# Designing a minibinder against the helical face of a bacterial nucleotidyltransferase domain

The surface this binder covered was a mostly helical patch with a short stretch of strand along one edge, mixing exposed hydrophobic side chains with a few charged ones. It belongs to a bacterial polymerase beta nucleotidyltransferase domain-containing protein.

Target sequence: MMPDKELIEKILSVMDNYPEIHIVILFGSAARNRLRPDSDIDIAVAGSRMFSSDQKYDMLLSLSEVLARDVDIVDLQAVAGPILQQALCEGLIIKKTSPPILAELIKKMWYNQADMMPYTRRILKARCKRFIHG

Starting minibinder, 67 residues: MTKEERKEIIRELLEEYGIDPDEFMDLVDEKLQERLAEGDVNDRNYEKILWQIQLKVLAELIEKKEQ

Backbone model:
């Protein structure tokens, strides 16, 4: 059933009550159009700063009520690389009203990769280069 | 996301940060060629891999502009 226009419109109608949210991403099975009747809906959100637990809980309740399903809300300002990578690389961006916030998330995803495997490779390459030249 | 939606995101960010589109495309092509040499790219994952590379290159070039 997803992503269909009705689900996206319902999500965005809820997000209209949270003007501080500039990025909304539908990810997981819903983004792959494989939503089962009993599946949770994975929704990622981002504003200029992290949301409080109360704000996140309020969004969760509002979305769950409107969608008539369990919802998993992720604050992209609060998460580490694997979830951020999943959202940006595999998700469907349904709201993007701030280019700087989107750029920040894209850079954050890159830094997380560098801190894991790519960062280790870059350090090793730099050390080899220094030995040869110096 | 559709190919058109990805293009729109890329265009907006290149314009926002004054990034040369040719430099962007050259780096994407370079990284794509490296990934193709690893041998795990197929018709089912090509668009996903391309999008990942595009996001990575955007991050690099945006970082460069902000310095």
């Amino acid at each position: 059933m997803m992503p269909d226009k009705e689900l996206i419109e319902k999500i965005l109608s809820v997000m209209d009550n949270y003007p501080e949210i500039h990025i909304v991403i539908l990810f997981g099975s819903a983004a792959r159009n494989r939503l089962r009747p009993d599946s949770d809906i994975d929704i990622a959100v981002a504003g200029s700063r992290m949301f409080s637990s109360d704000q996140k809980y309020d969004m969760l309740l509002s979305l769950s009520e409107v969608l008539a399903r369990d919802v998993d809300i992720v604050d992209l300002q609060a998460v580490a690389g694997p979830i951020l990578q999943q959202a940006l690389c595999e998700g469907l961006i349904i709201k993007k009203t701030s280019p700087p916030i989107l750029a920040e998330l894209i850079k954050k995803m890159w830094y997380n990769q560098a801190d894991m495997m790519p960062y280790t490779r870059r350090i090793l390459k730099a050390r080899c280069k220094r030995f040869i030249h110096g | 996301m559709t190919k058109e939606e990805r293009k729109e995101i890329i265009r907006e960010l290149l314009e926002e940060y004054g990034i040369d589109p040719d430099e962007f495309m050259d780096l994407v092509d370079e990284k794509l060629q490296e990934r193709l040499a690893e041998g795990d790219v197929n018709d089912r994952n090509y668009e996903k891999i391309l999008w990942q590379i595009q996001l990575k290159v955007l991050a690099e070039l945006i970082e460069k502009k902000e310095q």

At the start, binder helix 1 lay against target K96, P99 and A103, while binder helix 3 ran from target L88, C89 and E90 across to I106, K107, W110 and Y111. Every structure here was computed, and every gain, loss or tie is an estimate rather than a measurement. All mutations were in the binder, and each variant was built on the best design so far, the baseline.

## Helix 3 and the target's K107 and W110

With E66K, predicted affinity declined from the baseline. Binder E66, near the end of helix 3, had formed a salt bridge with target K107, and the variant could not be placed reliably on the target. Reversing the charge probably turned an attraction into a repulsion between lysines.

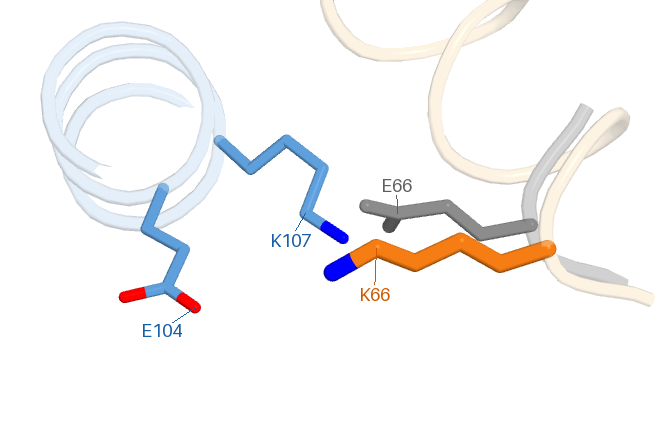
E66K beside target E104 and K107, with the old side chain in gray, the new one in orange and target residues in blue. These views use one predicted model apiece and draw its polar contacts as dashes; the text counts only contacts that most of the models share.

Next came E16P + L55W + K56Y, which lowered predicted affinity sharply. Binder E16 had rested on target P99, binder L55 on target C89, I106 and M109, and binder K56 on target W110. No dependable binding mode remained. Tryptophan may have overfilled the leucine's hydrophobic site, and proline may have disturbed helix 1, but these effects were not separated.

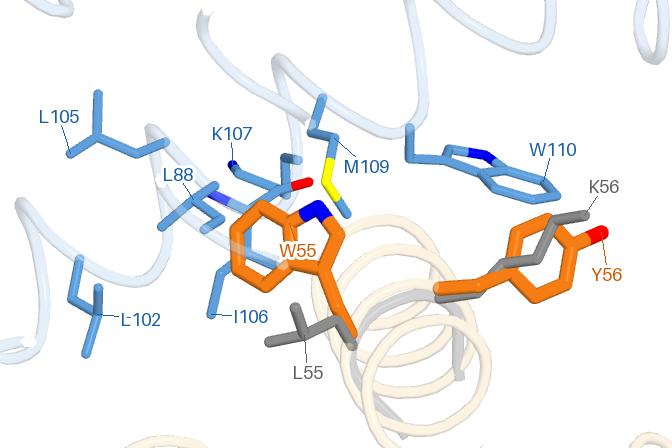
L55W and K56Y laid onto the earlier design's pose, near target L88, I106, M109 and W110.

For K64E, predicted affinity was greatly improved, and this became the baseline. Neither lysine nor glutamate at this helix 3 position made a lasting contact with the target, so contacts do not explain the gain. Extra negative charge might have suited the neighborhood of target K107, or helped the binder's own fold.

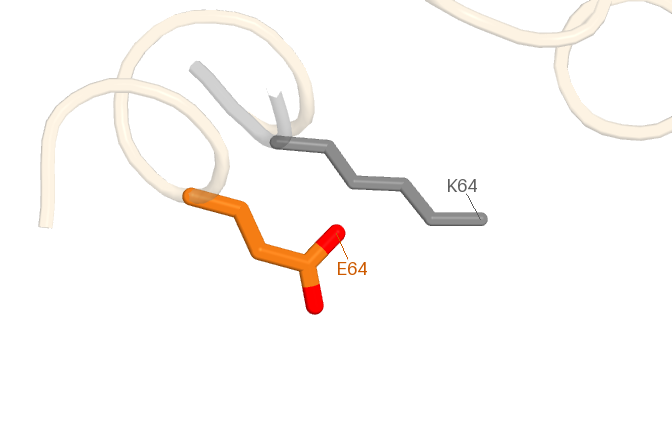
K64E, with no target residue close enough to be drawn.

Set against that baseline, E12D + E30Q + E34R was predicted to bind less well. Binder D12 kept the salt bridge that E12 had made with target K96, and binder E16 picked up a contact with target P100. Positions 30 and 34, in helix 2, had no stable target contact before or after. The contacts offer no clear cause, though the variant did give up negative charge, and aspartate is a poorer helix former than glutamate.

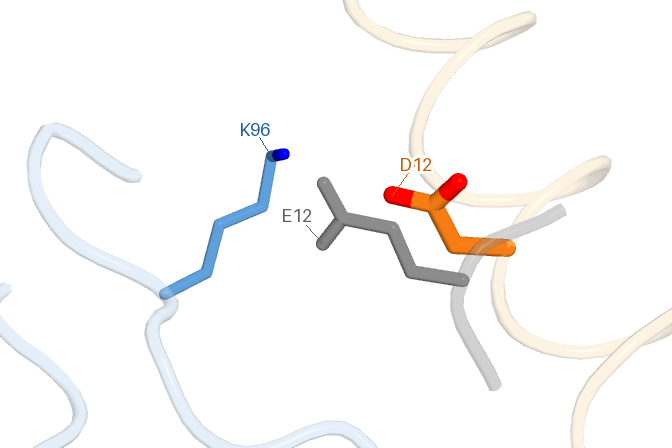
E12D beside target K96.

E63F brought a steep decline in predicted affinity. In this baseline, binder E63 only grazed target K107, yet with phenylalanine there the complex could no longer be modelled with confidence. A bulky, uncharged ring was probably a poor match for the space beside that lysine, so even a light contact did not mean a position was free to change.

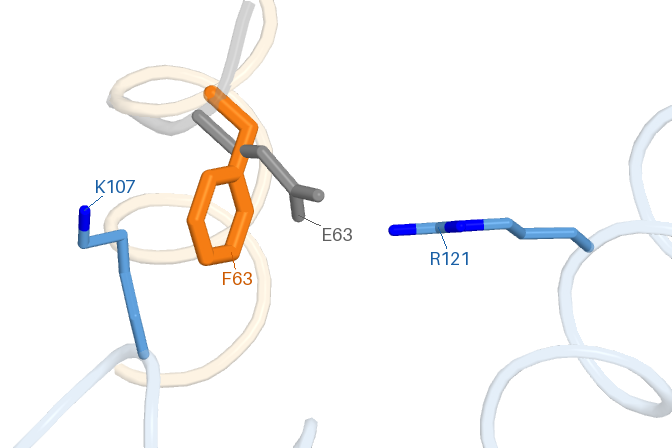
E63F laid onto the earlier design's pose, near target K107 and R121.

With E16L + E30R + A59P, computed affinity fell a long way. Binder E16 had touched target P99, binder E30 had been clear of the target, and binder A59 had sat against target I106 and K107. The variant found no reliable placement. Proline lacks the backbone NH that helical hydrogen bonding needs, making A59P a plausible cause, although it was not tested alone.

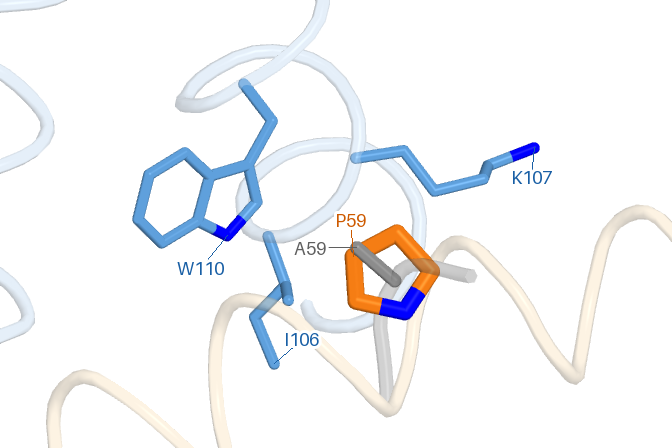
A59P laid onto the earlier design's pose, near target I106, K107 and W110.

K56P left predicted affinity badly compromised. Binder P56 still touched target W110, as the lysine had, and also reached target M116, but the binder shifted on the surface. Proline likely distorted the middle of helix 3, and the added contact did not make up for it.

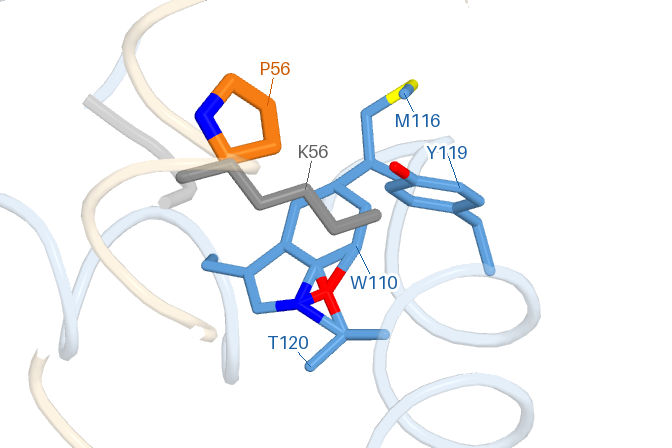
K56P near target W110, M116, Y119 and T120.

## Helix 3 from the target's C89 and E90 to W110

Compared with the baseline, E34D + K48M + E63Q was predicted to be inferior. Binder K48 had formed a salt bridge with target E90, whereas M48 lay against target C89 instead. Binder Q63 brushed target K107 and M116, position 34 stayed out of contact, and binder D26 gained a salt bridge with target R130. Removing the charges at 48 and 63 may have cost more than the new pairing returned.

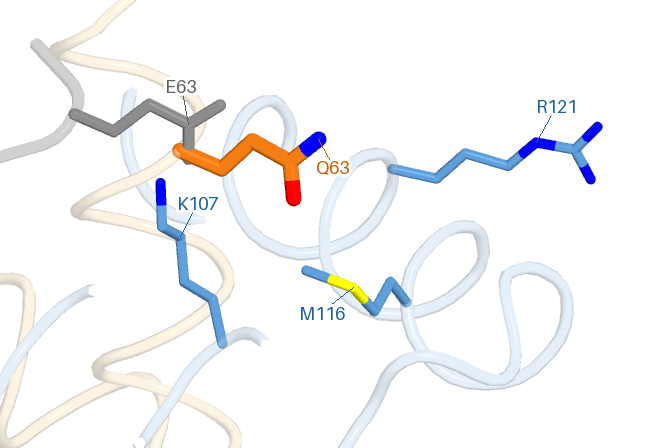
E63Q near target K107, M116 and R121.

Q52P + K56M improved on the baseline's predicted affinity and was carried forward. Binder P52 kept the glutamine's contact with target C89, while binder M56 lay across both target W110 and Q113. The binder shifted, bringing its E60 and E63 against target W110 and breaking the salt bridge between binder K48 and target E90.

Methionine's flexible, nonpolar chain suits an indole ring, so better coverage of target W110 is a reasonable explanation, but neither mutation was isolated. The variant also showed that helix 3 could accept a proline at some positions, and that the salt bridge to target E90 was not indispensable.

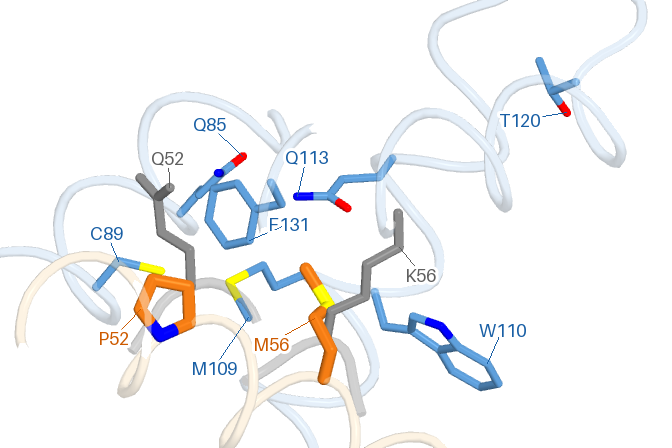
K56M and Q52P near target C89, M109, W110 and Q113.

R35Y + W51M + M56S lowered predicted affinity drastically. Binder W51 had hydrogen-bonded to the backbone of target L88 and leaned on C89; methionine, lacking the indole NH, kept only the C89 contact. Binder S56 still reached target W110 but not Q113, and position 35 made no lasting contact.

As the binder shifted, its M1 traded contacts with target L92 and I93 for backbone hydrogen bonds to C89 and G91. Binder K31 met target I123, and binder P52 left target C89. Shrinking the side chains at both 51 and 56 probably loosened the seating of helix 3.

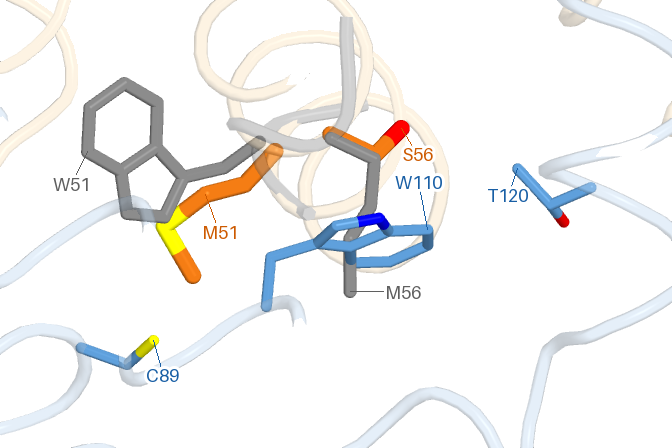
M56S and W51M near target C89, W110 and T120, with the old binder laid onto the new pose.

## Position 59 and the target's I106, K107 and W110

For I9A + K31E + A59I, predicted affinity was severely reduced. Binder I9 had rested against target K96, binder K31 had made no stable contact, and binder A59 had nestled among target I106, K107 and W110. The variant had no trustworthy binding mode. Branched isoleucine may have crowded that site, while alanine at 9 may have weakened the hold of helix 1.

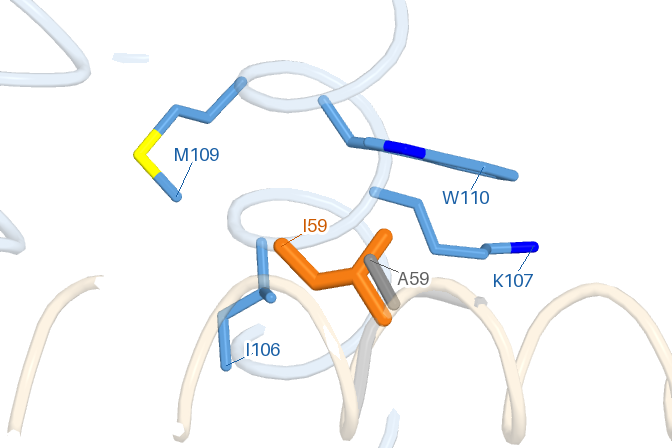
A59I laid onto the earlier design's pose, near target I106, K107, M109 and W110.

K31M + R35H + A59I was predicted to bind far more weakly than the baseline. Binder I59 touched the alanine's partners plus target Y111, but the binder adopted a different orientation. Previously free helix 2 positions now met the target, with binder M31 against target T120 and L124, and binder H35 against target M117. Both A59I variants fared badly, suggesting limited room at 59, though each carried other mutations.

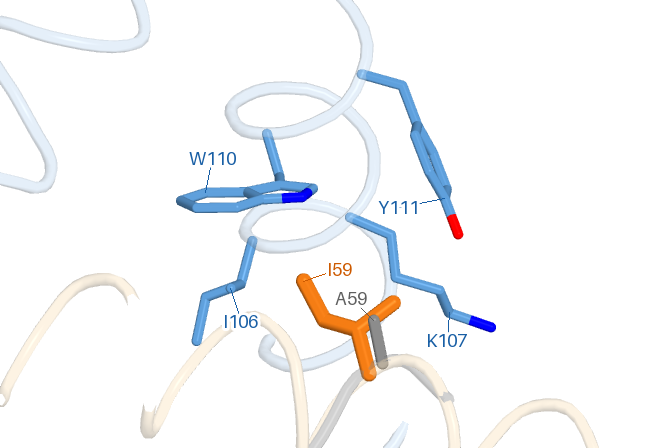
A59I near target I106, K107, W110 and Y111, with the old binder laid onto the new pose.

P21K + P52E + A59G raised predicted affinity and became the baseline. Binder G59 only skimmed target I106, K107 and W110, binder E52 kept the contact with target C89, and position 21 remained clear of the target. Binder L58 now reached target I106, and binder K48 regained its salt bridge with target E90. Glycine may have let helix 3 settle closer, and replacing the proline at 52 may have made the helix more regular; the credit cannot be divided.

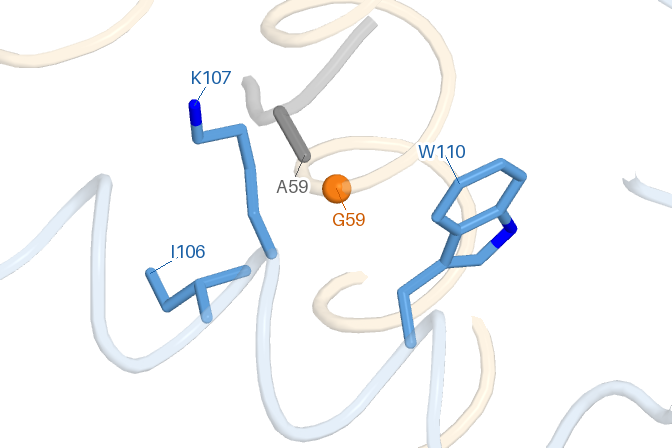
A59G near target I106, K107 and W110.

## The length of helix 3 and the edge at the target's K96

With K48N + M56L + I62V, computed affinity dropped far below the baseline. All three positions lost their stable contacts: binder 48 with target E90, binder 56 with target W110 and Q113, and binder 62 with target A103 and K107. The binder shifted, and its L58 left target I106. Leucine and valine look like conservative swaps, but every replacement here had less reach, which may have loosened the helix along its length.

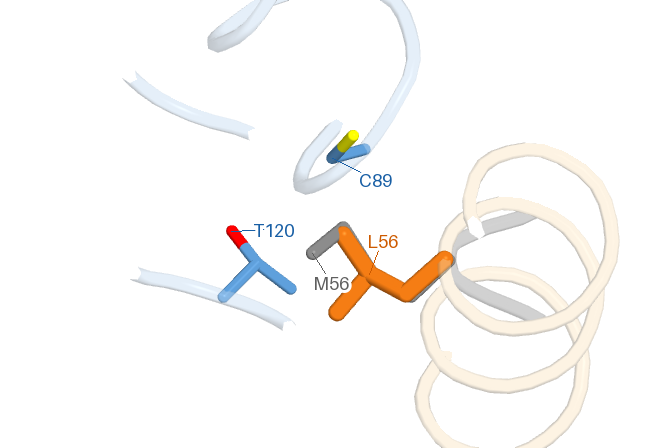
M56L near target C89 and T120, with the old binder laid onto the new pose.

E12W left predicted affinity essentially unaltered, and the baseline was kept. Binder E12 had formed a salt bridge with target K96, whereas tryptophan spread over target K96, T97, S98, P99 and L102. The broader packing apparently just offset the lost charge pair.

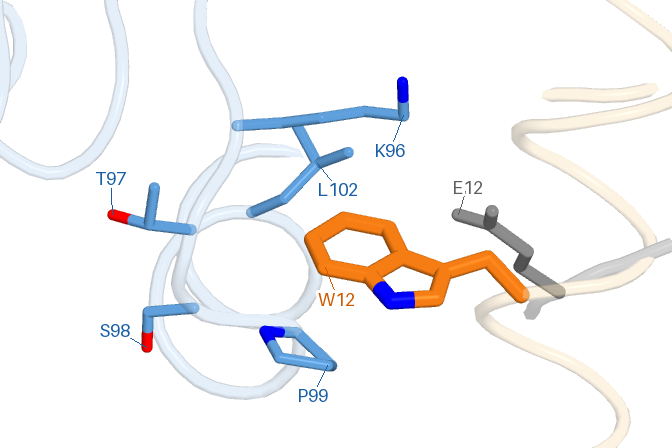
E12W near target K96, T97, S98, P99 and L102.

Against the baseline, W51F + M56W + E63G was predicted to be far inferior. Binder W51 had hydrogen-bonded to the backbone of target L88, and binder M56 had covered target W110 and Q113. Binder E63 by now had a salt bridge with target K107, a hydrogen bond to Y111 and contact with W110. The variant could not be positioned reliably. Phenylalanine and glycine cannot make those side-chain polar bonds, and tryptophan may have been too bulky at 56, so any of the mutations could have contributed.

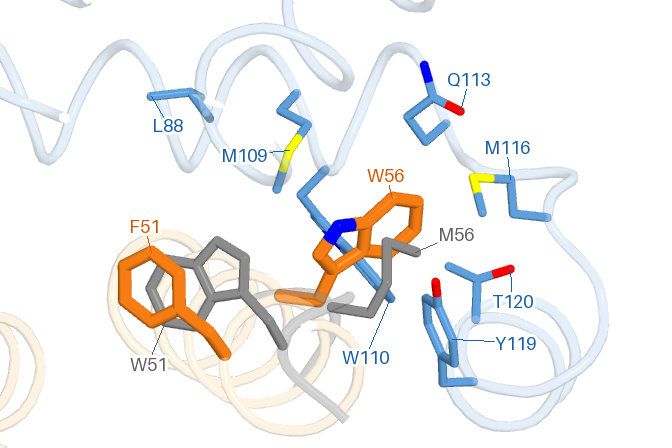
M56W and W51F near target L88, M109, W110 and Q113.

## What this surface wants from a binder

The best design overall carried P21K + Q52E + K56M + A59G + K64E relative to the start. It was predicted to bind far better than the starting design, with a confidently modelled interface.

Final sequence: MTKEERKEIIRELLEEYGIDKDEFMDLVDEKLQERLAEGDVNDRNYEKILWEIQLMVLGELIEEKEQ

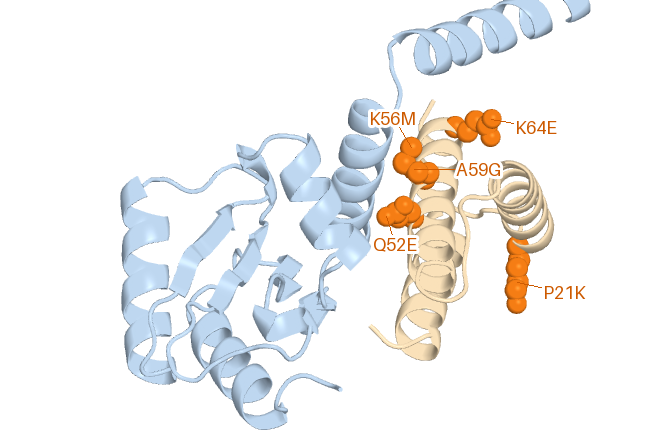
The final complex, with the target in pale blue, the binder in pale orange and side chains that differ from the start as orange spheres.

The predictions favored an interface carried by binder helix 3. Its W51 hydrogen-bonded to the backbone of target L88, and its L55, L58 and I62 covered the hydrophobic stretch formed by target C89, A103, I106 and M109. Methionine at 56 lay over target W110 and Q113, with alanine or glycine at 59 leaving room for a close approach. Most of these preferences were inferred from contacts and combined mutations.

Around that core, the predictions favored complementary charges: binder E63 and E66 toward target K107, and, less strictly, binder K48 toward target E90. Glutamate at 64 was strongly favored over lysine without any direct contact. Helix 1 covered target K96, P99 and A103, and its position 12 accepted glutamate or tryptophan about equally.

The clearest things to avoid, each disfavored on its own, were lysine at 66, phenylalanine at 63 and proline at 56. Combined variants also argued against isoleucine or proline at 59, large aromatics at 55 or 56, shorter side chains at 48, 56 and 62, and giving up the tryptophan at 51.